Target, an HTH MerR-type domain-containing protein from Mycobacterium: MRISDLAKSLHLETHVLRHWEDVGLLHPSRSANGYRDYDSEQATRARIIAHCRQAGLSLPVIGALLDRRSPGRAEIIDAELHRLRARERRLRQTRLFLDHVVECRHSLMERCPSCNSYSQTR

Starting binder, a nanobody (VHH): QVQLQESGGGLVEAGGSLRLSCLGSGLFNKLDEVGWFRQAPGKEREFVASISRYSSKTNYADSVKGRFTISRDNAKNTVYLQMSSLKPEDTAVYYCAGDDDDEWDVWGQGTQVTVSS

Predicted structure:
């Protein structure tokens, strides 16, 4: 698979894939005419990196995830899980607030106990 | 515009060594990659080696791994191909090329390398 085909399938520009290669996350081979060739393994790896990036993970964290021998890998993953769980809790609180706002009968949000409760969330 | 000029070709005995140079001018430092290709008589041009301008990551064709080394001198805007353990099969015209946005669209004029048995 050529870099342009892979980038298109991921909705990315080709320079993004070149950057991931430069930082050691991708390892395409070279065809006889000198172009990058992504096999199924490298294409799957690129898809994983793209999904992790969309979820807000940094490239160093993704590098640790993709290499089982990475130093401190378990600590890095655990820290990321804590960050993700905190984000899930905040999103849940916002969703519950919006569910209430749809049903709220108060003329002012400041006068609604449930809306005031949301102002106290962290 | 980018211009590339090769030098260092010649005649060498099998088992010998040569060092090719590729001097770049113009927007040379804006190329994504610089590489070496070769074309033997009656054959298609084939990839030999490349070096990334940003990370100095190198790539080699299987036929030259362990024998050829690509390197760069930023101060001289020059890319080198150190060829060792040369074989008659390495006889070809060697071309320096520049890759911009995954297109090898800048080429030098070529330098002949001949390896005698």
């Amino acid at each position: 698979m050529r870099i342009s085909d892979l980038a298109k399938s991921l909705h990315l520009e080709t320079h993004v894939l070149r950057h991931w290669e430069d930082v050691g996350l991708l390892h395409p081979s070279r065809s006889a005419n000198g172009y990058r060739d992504y096999d199924s393994e490298q294409a799957t790896r690129a898809r994983i990196i793209a999904h992790c990036r969309q979820a807000g993970l940094s490239l160093p964290v993704i590098g640790a995830l993709l290499d089982r021998r990475s130093p401190g890998r378990a600590e890095i993953i655990d820290a990321e899980l804590h960050r993700l769980r905190a984000r899930e809790r905040r999103l849940r609180q916002t969703r519950l607030f919006l569910d209430h706002v749809v049903e709220c009968r108060h003329s002012l949000m400041e006068r609604c106990p449930s809306c005031n409760s949301y102002s106290q969330t962290r | 515009q980018v211009q590339l000029q090769e030098s260092g070709g010649g005649l060498v005995e099998a088992g010998g060594s040569l060092r090719l140079s590729c001097l770049g001018s113009g927007l040379f430092n804006k190329l994504d990659e610089v590489g070496w290709f070769r074309q033997a008589p009656g054959k298609e041009r084939e990839f030999v080696a490349s070096i990334s301008r940003y990370s100095s990551k190198t790539n080699y064709a299987d036929s030259v791994k362990g024998r050829f080394t690509i390197s760069r001198d930023n101060a001289k805007n020059t890319v080198y191909l150190q060829m060792s353990s040369l074989k008659p099969e390495d006889t070809a015209v060697y071309y320096c090329a520049g890759d911009d946005d995954d297109e090898w669209d800048v080429w030098g004029q070529g330098t002949q390398v001949t390896v005698s048995s």

The site on the target comprised helical residues Ile3, Thr14, Arg18, Glu21 and Asp22, strand residues Arg30, Ser31, Gly34, Tyr35 and Arg36, and loop residues Pro28, Ala32 and Asn33. Numbering is sequential along each chain and follows no antibody scheme. All structures and binding effects here came from computation, not measurement.

In the starting nanobody, Asp32 and Glu33 of CDR1 and Asp101 and Asp102 of CDR3 formed salt bridges with target arginines. Framework residues Phe37 and Phe47, along with Trp104 of CDR3, lay against the target's stretch from Arg30 to Tyr35. In CDR2, Ser55, Lys57 and Asn59 met target Asp22, Glu21 and Arg30, respectively. Each design made substitutions in the current lead, the best nanobody up to that point.

## Design 1: position 50

Leucine in place of Ser50, in CDR2, was predicted to destabilize the complex. The serine had only grazed target Arg30. The variant could not be placed reliably on the target, so its contacts were unknown, but a larger hydrophobic side chain may have fitted poorly beside that arginine.

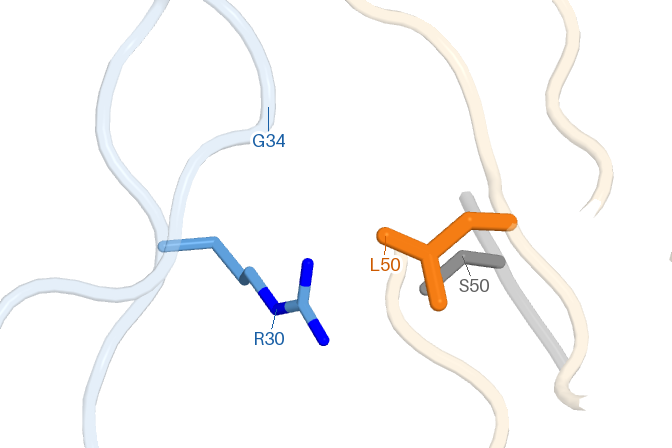
Leucine (orange) in place of the binder's Ser50 (gray), with target Arg30 and Gly34 (blue). Here and below, any dashes link polar atoms that lie close in one sampled model; some don't hold up in repeat predictions, and the text doesn't count them.

## Design 2: positions 57 and 102

With alanine in place of Lys57 in CDR2 and tyrosine in place of Asp102 in CDR3, predicted binding was weaker. The lysine had rested against target Glu21, while the aspartate had touched target Ile3 and formed salt bridges with Arg18 and Arg36. No dependable pose emerged. Both substitutions removed a charge complementary to the nearby target surface, so either could have been responsible.

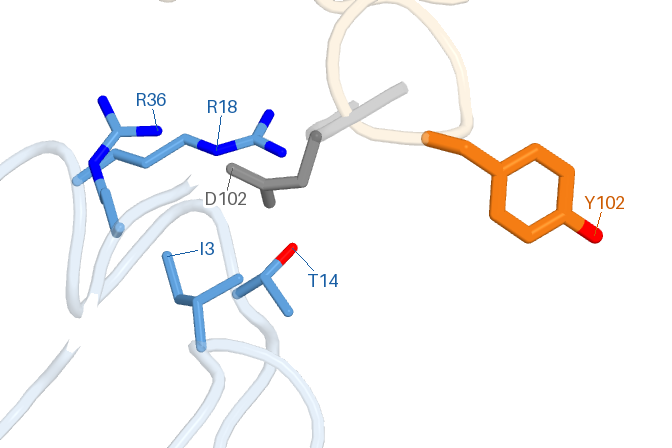
Tyrosine in place of Asp102, with target Ile3, Thr14, Arg18 and Arg36.

## Design 3: position 99

Glutamine in place of Asp99, in CDR3, ranked better and was carried forward. The aspartate had scarcely reached target Arg36, whereas the glutamine hydrogen-bonded to it, probably thanks to its greater length. Elsewhere, binder Glu103 gained a hydrogen bond to target Tyr35, and binder Asp101 lost its salt bridge with target Arg18. A neutral group within reach was apparently worth more than a poorly placed charge.

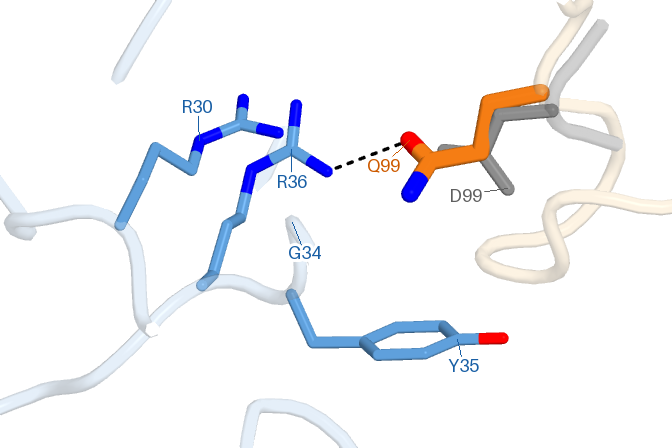
Glutamine in place of Asp99, with target Arg30, Gly34, Tyr35 and Arg36.

## Design 4: positions 33 and 55

The calculation strongly disfavored tyrosine in place of Glu33 in CDR1 combined with leucine in place of Ser55 in CDR2. The glutamate had formed salt bridges with target Arg30 and Arg36, and the serine had sat against target Asp22. The new binding geometry was uncertain. Losing the salt bridges was a plausible cause, although setting leucine beside a carboxylate could also have contributed.

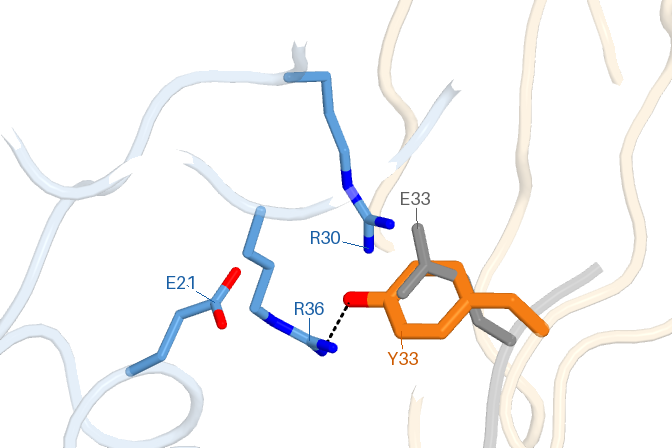
Tyrosine in place of Glu33, with target Glu21, Arg30 and Arg36.

## Design 5: positions 50 and 100

Threonine in place of Ser50 in CDR2 and arginine in place of Asp100 in CDR3 increased predicted affinity, and both entered the current lead. Threonine, like serine, only brushed target Arg30, and neither residue at position 100 made lasting contact with the target. Binder Ser52 even lost a hydrogen bond to target Asp22. The contacts did not explain the gain, and neither substitution was tested alone.

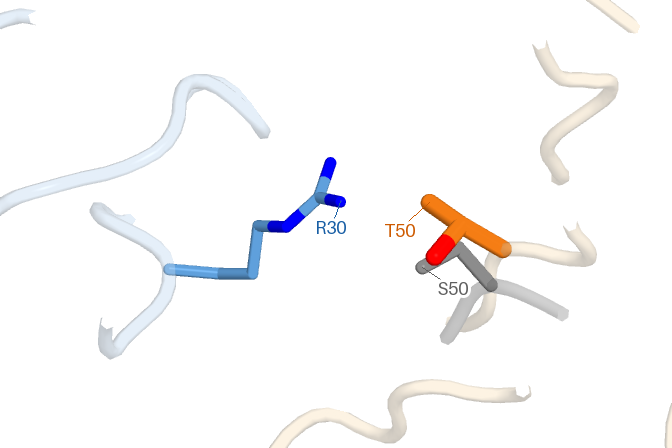
Threonine in place of Ser50, with target Arg30.

## Design 6: position 54

Serine in place of Tyr54, in CDR2, left predicted binding about the same and was not kept. The tyrosine had made marginal contact with target Asp22, and the serine made none that persisted. The aromatic ring therefore seemed to contribute little to the interface.

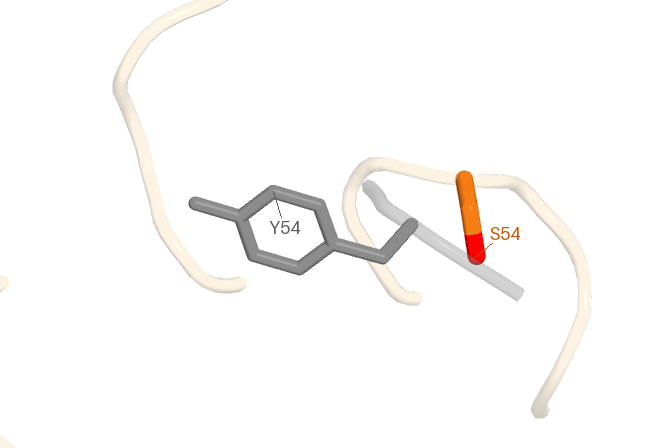
Serine in place of Tyr54, with the old binder laid onto the new pose and no target residue close enough to draw.

## Design 7: positions 56 and 57

Glycine in place of Ser56 and arginine in place of Lys57, both in CDR2, were predicted to stabilize the complex, and this design became the current lead. Position 56 had no steady partner before or after. The lysine had formed a salt bridge with target Glu21; the arginine still lay against that residue but hydrogen-bonded to its backbone. Binder Ser52 regained its hydrogen bond to target Asp22, while binder Glu33 came near the like charge of target Glu21.

Arginine's broader hydrogen-bonding group may have helped, as may glycine's backbone freedom, but their effects were not separated.

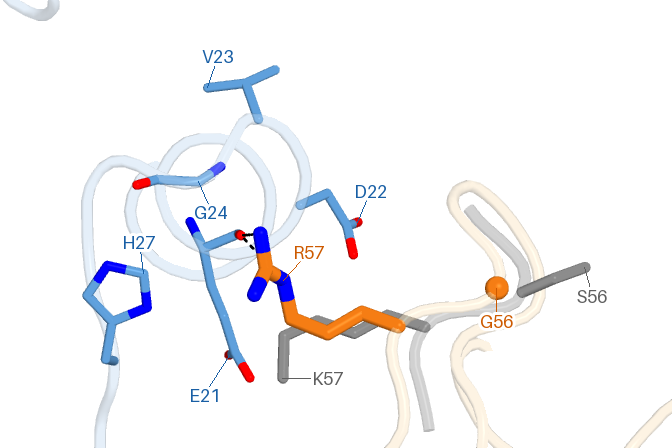
Arginine in place of Lys57 and glycine in place of Ser56, with target Glu21, Asp22, Val23, Gly24 and His27.

## Design 8: positions 52 and 59

A CDR2 design with glutamate in place of Ser52 and aspartate in place of Asn59 ranked worse. Position 52 exchanged a hydrogen bond with target Asp22 for a close approach of negative charges. Binder Asp59 stayed against target Arg30 and added a salt bridge to it, but also sat near target Glu21. Binder Arg57 lost its backbone hydrogen bond to that glutamate. Repulsion from the acidic helix probably outweighed the gains, which included a salt bridge from binder Glu103 to target Arg2.

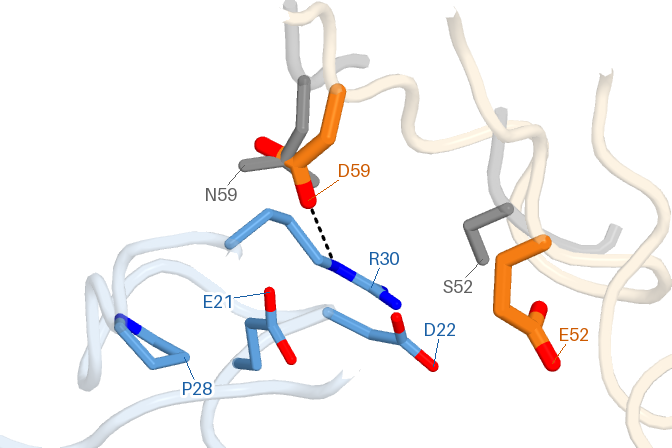
Aspartate in place of Asn59 and glutamate in place of Ser52, with target Glu21, Asp22, Pro28 and Arg30.

## Design 9: positions 29 and 54

With serine in place of Asn29 in CDR1 and serine in place of Tyr54 in CDR2, predicted affinity was essentially unchanged, and the current lead stood. Position 29 engaged the target in neither form, and both residues at position 54 merely skimmed target Asp22. Binder Arg57 picked up contact with that aspartate, to no evident benefit.

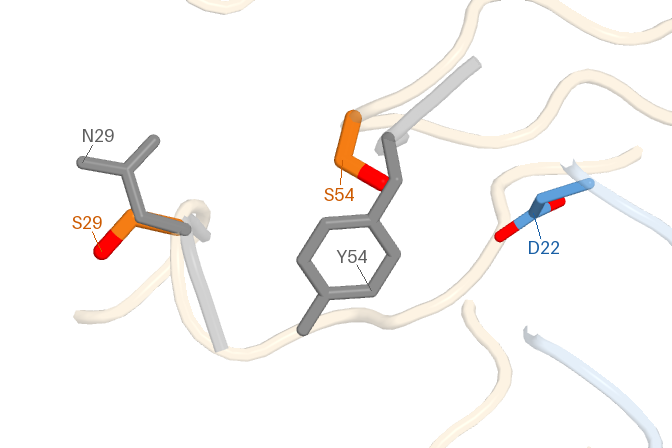
Serine in place of both Tyr54 and Asn29, with target Asp22.

## Design 10: positions 55 and 103

Threonine in place of Ser55 in CDR2 and aspartate in place of Glu103 in CDR3 decreased predicted affinity. Threonine remained against target Asp22 but lacked the serine's hydrogen bond. The shorter aspartate hardly reached target Tyr35, to which the glutamate had hydrogen-bonded. Either loss could have mattered: even conservative substitutions can upset the distance and angle that a hydrogen bond requires.

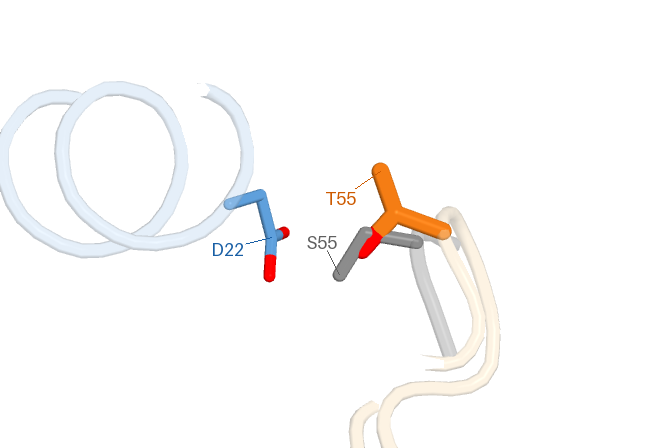
Threonine in place of Ser55, with target Asp22.

## Design 11: positions 52 and 59

Tyrosine in place of Ser52 and glutamate in place of Asn59, both in CDR2, were disfavored by the calculation. The tyrosine gave up the serine's hydrogen bond to target Asp22, but lay against target Glu21 and Asp22 and hydrogen-bonded to Glu21, Arg30 and Arg36. The glutamate formed a salt bridge with target Arg30 while approaching the like charge of Glu21.

As in design 8, binder Arg57 lost its hydrogen bond to the target backbone. The shared pattern suggested that an acid at position 59 was costly, though position 52 changed both times.

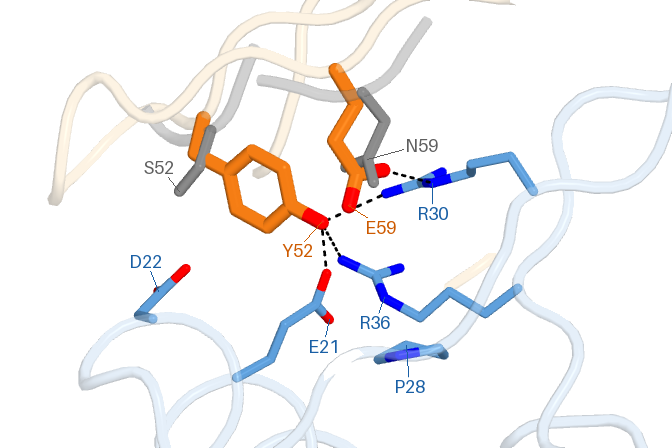
Tyrosine in place of Ser52 and glutamate in place of Asn59, with target Glu21, Asp22, Pro28, Arg30 and Arg36.

## Design 12: positions 50 and 102

With glutamine in place of Thr50 in CDR2 and tryptophan in place of Asp102 in CDR3, predicted binding was far weaker. The threonine had been at the fringe of target Arg30. The aspartate had contacted target Ile3, hydrogen-bonded to Thr14 and formed a salt bridge with Arg18. No trustworthy pose was found. Together with designs 1 and 2, this suggested limited room at position 50, a need for the acid at 102, or both.

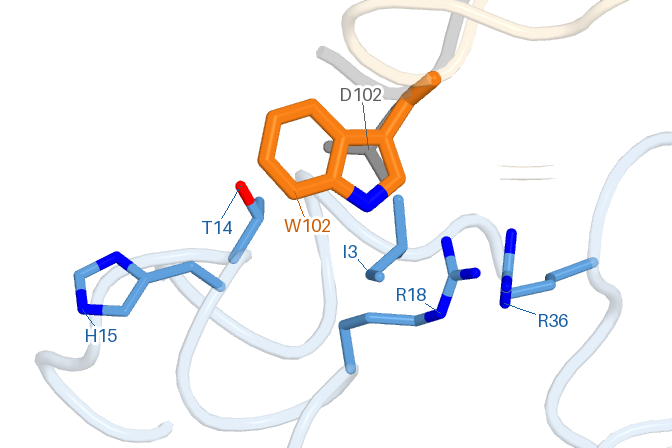
Tryptophan in place of Asp102, with target Ile3, Thr14, His15, Arg18 and Arg36.

## Design 13: positions 54 and 105

Serine in place of Tyr54 in CDR2 and leucine in place of Asp105 in CDR3 were favored by the calculation, and both joined the current lead. Neither new residue held a contact with the target. Binder Phe37 gained packing against target Asn33, and binder Glu33 was no longer close to target Glu21, but binder Ser52 and Arg57 lost their hydrogen bonds to the acidic helix. Since Ser54 had made little difference in designs 6 and 9, an indirect effect of Leu105 seemed the likelier cause, although it was never tried alone.

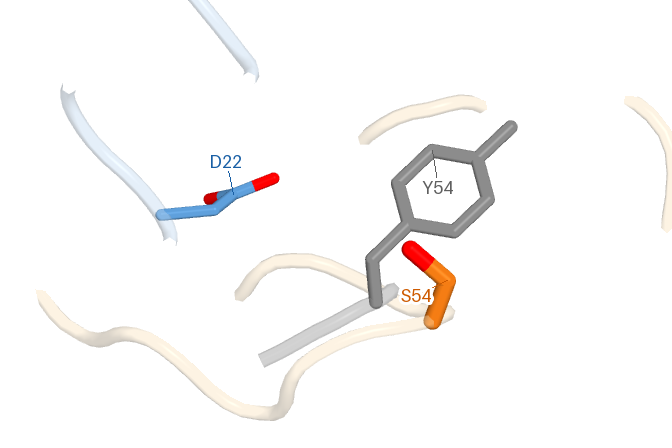
Serine in place of Tyr54, with target Asp22.

## Design 14: positions 55 and 99

Threonine in place of Ser55 in CDR2, paired with glycine in place of Gln99 in CDR3, was predicted to destabilize the complex. Threonine again touched target Asp22 without a hydrogen bond, and glycine could not replace the glutamine's bond to target Arg36. Hydrogen bonds from binder Asp102 to target Thr14 and from binder Glu103 to target Tyr35 also disappeared. Glycine may have loosened CDR3, but the cost could not be assigned to one substitution.

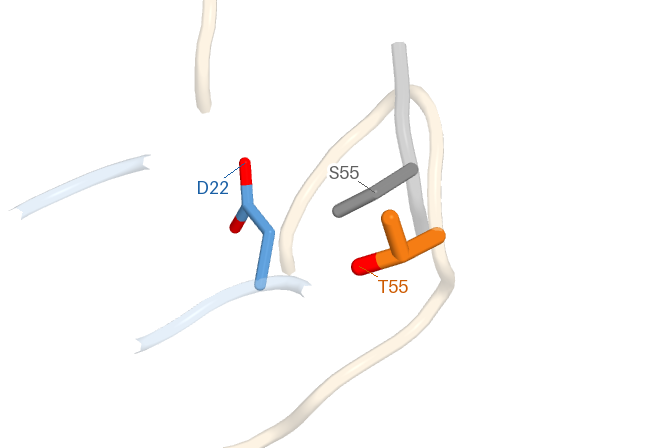
Threonine in place of Ser55, shown with target Asp22.

## Design 15: position 102

Histidine in place of Asp102, in CDR3, ranked worse. It lay against target Ile3 and Thr14 but lacked the aspartate's hydrogen bond to Thr14 and its salt bridges with Arg18 and Arg36. Binder Phe37 also lost contact with target Asn33. This single substitution gave the clearest evidence that packing could not stand in for the carboxylate, consistent with the tyrosine and tryptophan designs.

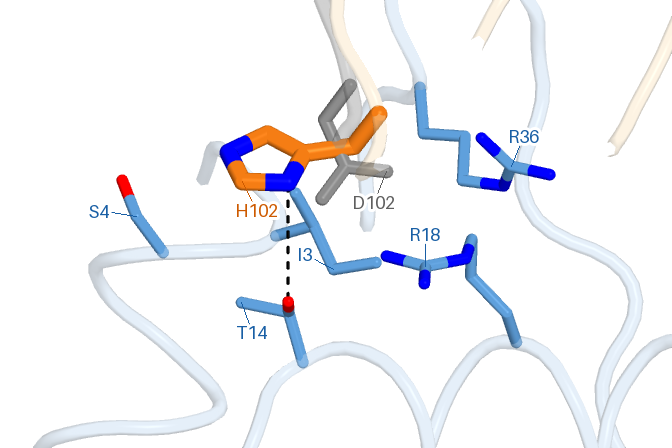
Histidine in place of Asp102, with target Ile3, Ser4, Thr14, Arg18 and Arg36.

## Design 16: positions 32 and 57

Threonine in place of Asp32 in CDR1 and glutamate in place of Arg57 in CDR2 sharply decreased predicted affinity. Position 32 lost what was by then only a glancing contact with target Arg18. Binder Arg57 had formed salt bridges with target Glu21 and Asp22, despite lying near target Arg30 and Arg36. Glutamate put a negative charge beside the same acids, and binder Phe37 lost its packing against target Asn33. The charge reversal was the more plausible cause, though it was not isolated.

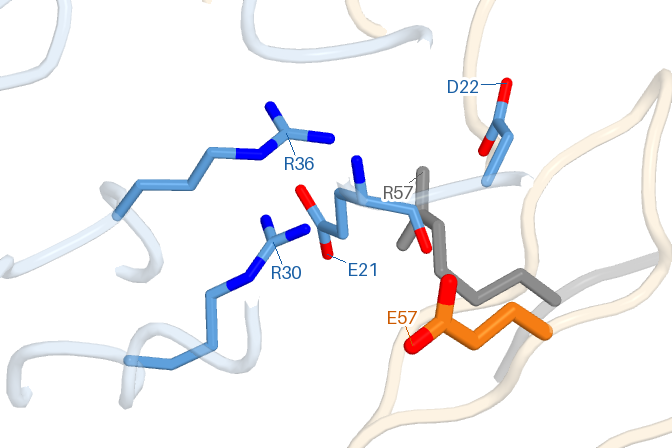
Glutamate in place of Arg57, with target Glu21, Asp22, Arg30 and Arg36.

## The final nanobody

The best overall was design 13: QVQLQESGGGLVEAGGSLRLSCLGSGLFNKLDEVGWFRQAPGKEREFVATISRSSGRTNYADSVKGRFTISRDNAKNTVYLQMSSLKPEDTAVYYCAGQRDDEWLVWGQGTQVTVSS

It carried Thr50, Ser54, Gly56 and Arg57 in CDR2, and Gln99, Arg100 and Leu105 in CDR3. It ranked far better than the starting nanobody, and its interface was predicted with moderate confidence.

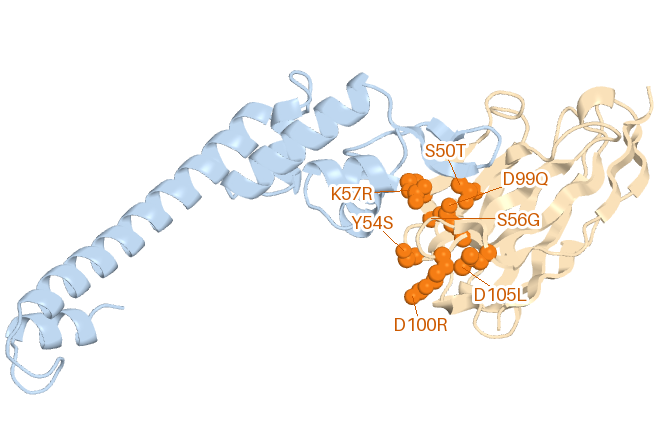
The whole final complex, with the target pale blue, the binder pale orange and the side chains that differ from the start as orange spheres.

## What the target wanted from a binder

The predictions favored matching each charged patch of the target. On the basic side, binder Glu33 paired with target Arg30 and Arg36, binder Asp102 paired with target Arg18 and Arg36, and binder Gln99 supplied a polar group long enough to reach Arg36. Opposite target Glu21 and Asp22, the preferred binder residues were a positive Arg57 and a small, hydrogen-bonding Ser55. The binder's aromatic Phe37, Phe47 and Trp104, never varied, covered the region around target Gly34, and binder Glu103 had the length to bond with target Tyr35.

The calculation disfavored designs with a ring in place of the acid at binder position 33 or 102, an acid at 52, 57 or 59, a residue larger than threonine at 50, or a replacement for Ser55. Most of these came from paired substitutions and so remained tentative. A new salt bridge was not enough to improve predicted binding when the same side chain also approached a like charge on the acidic helix.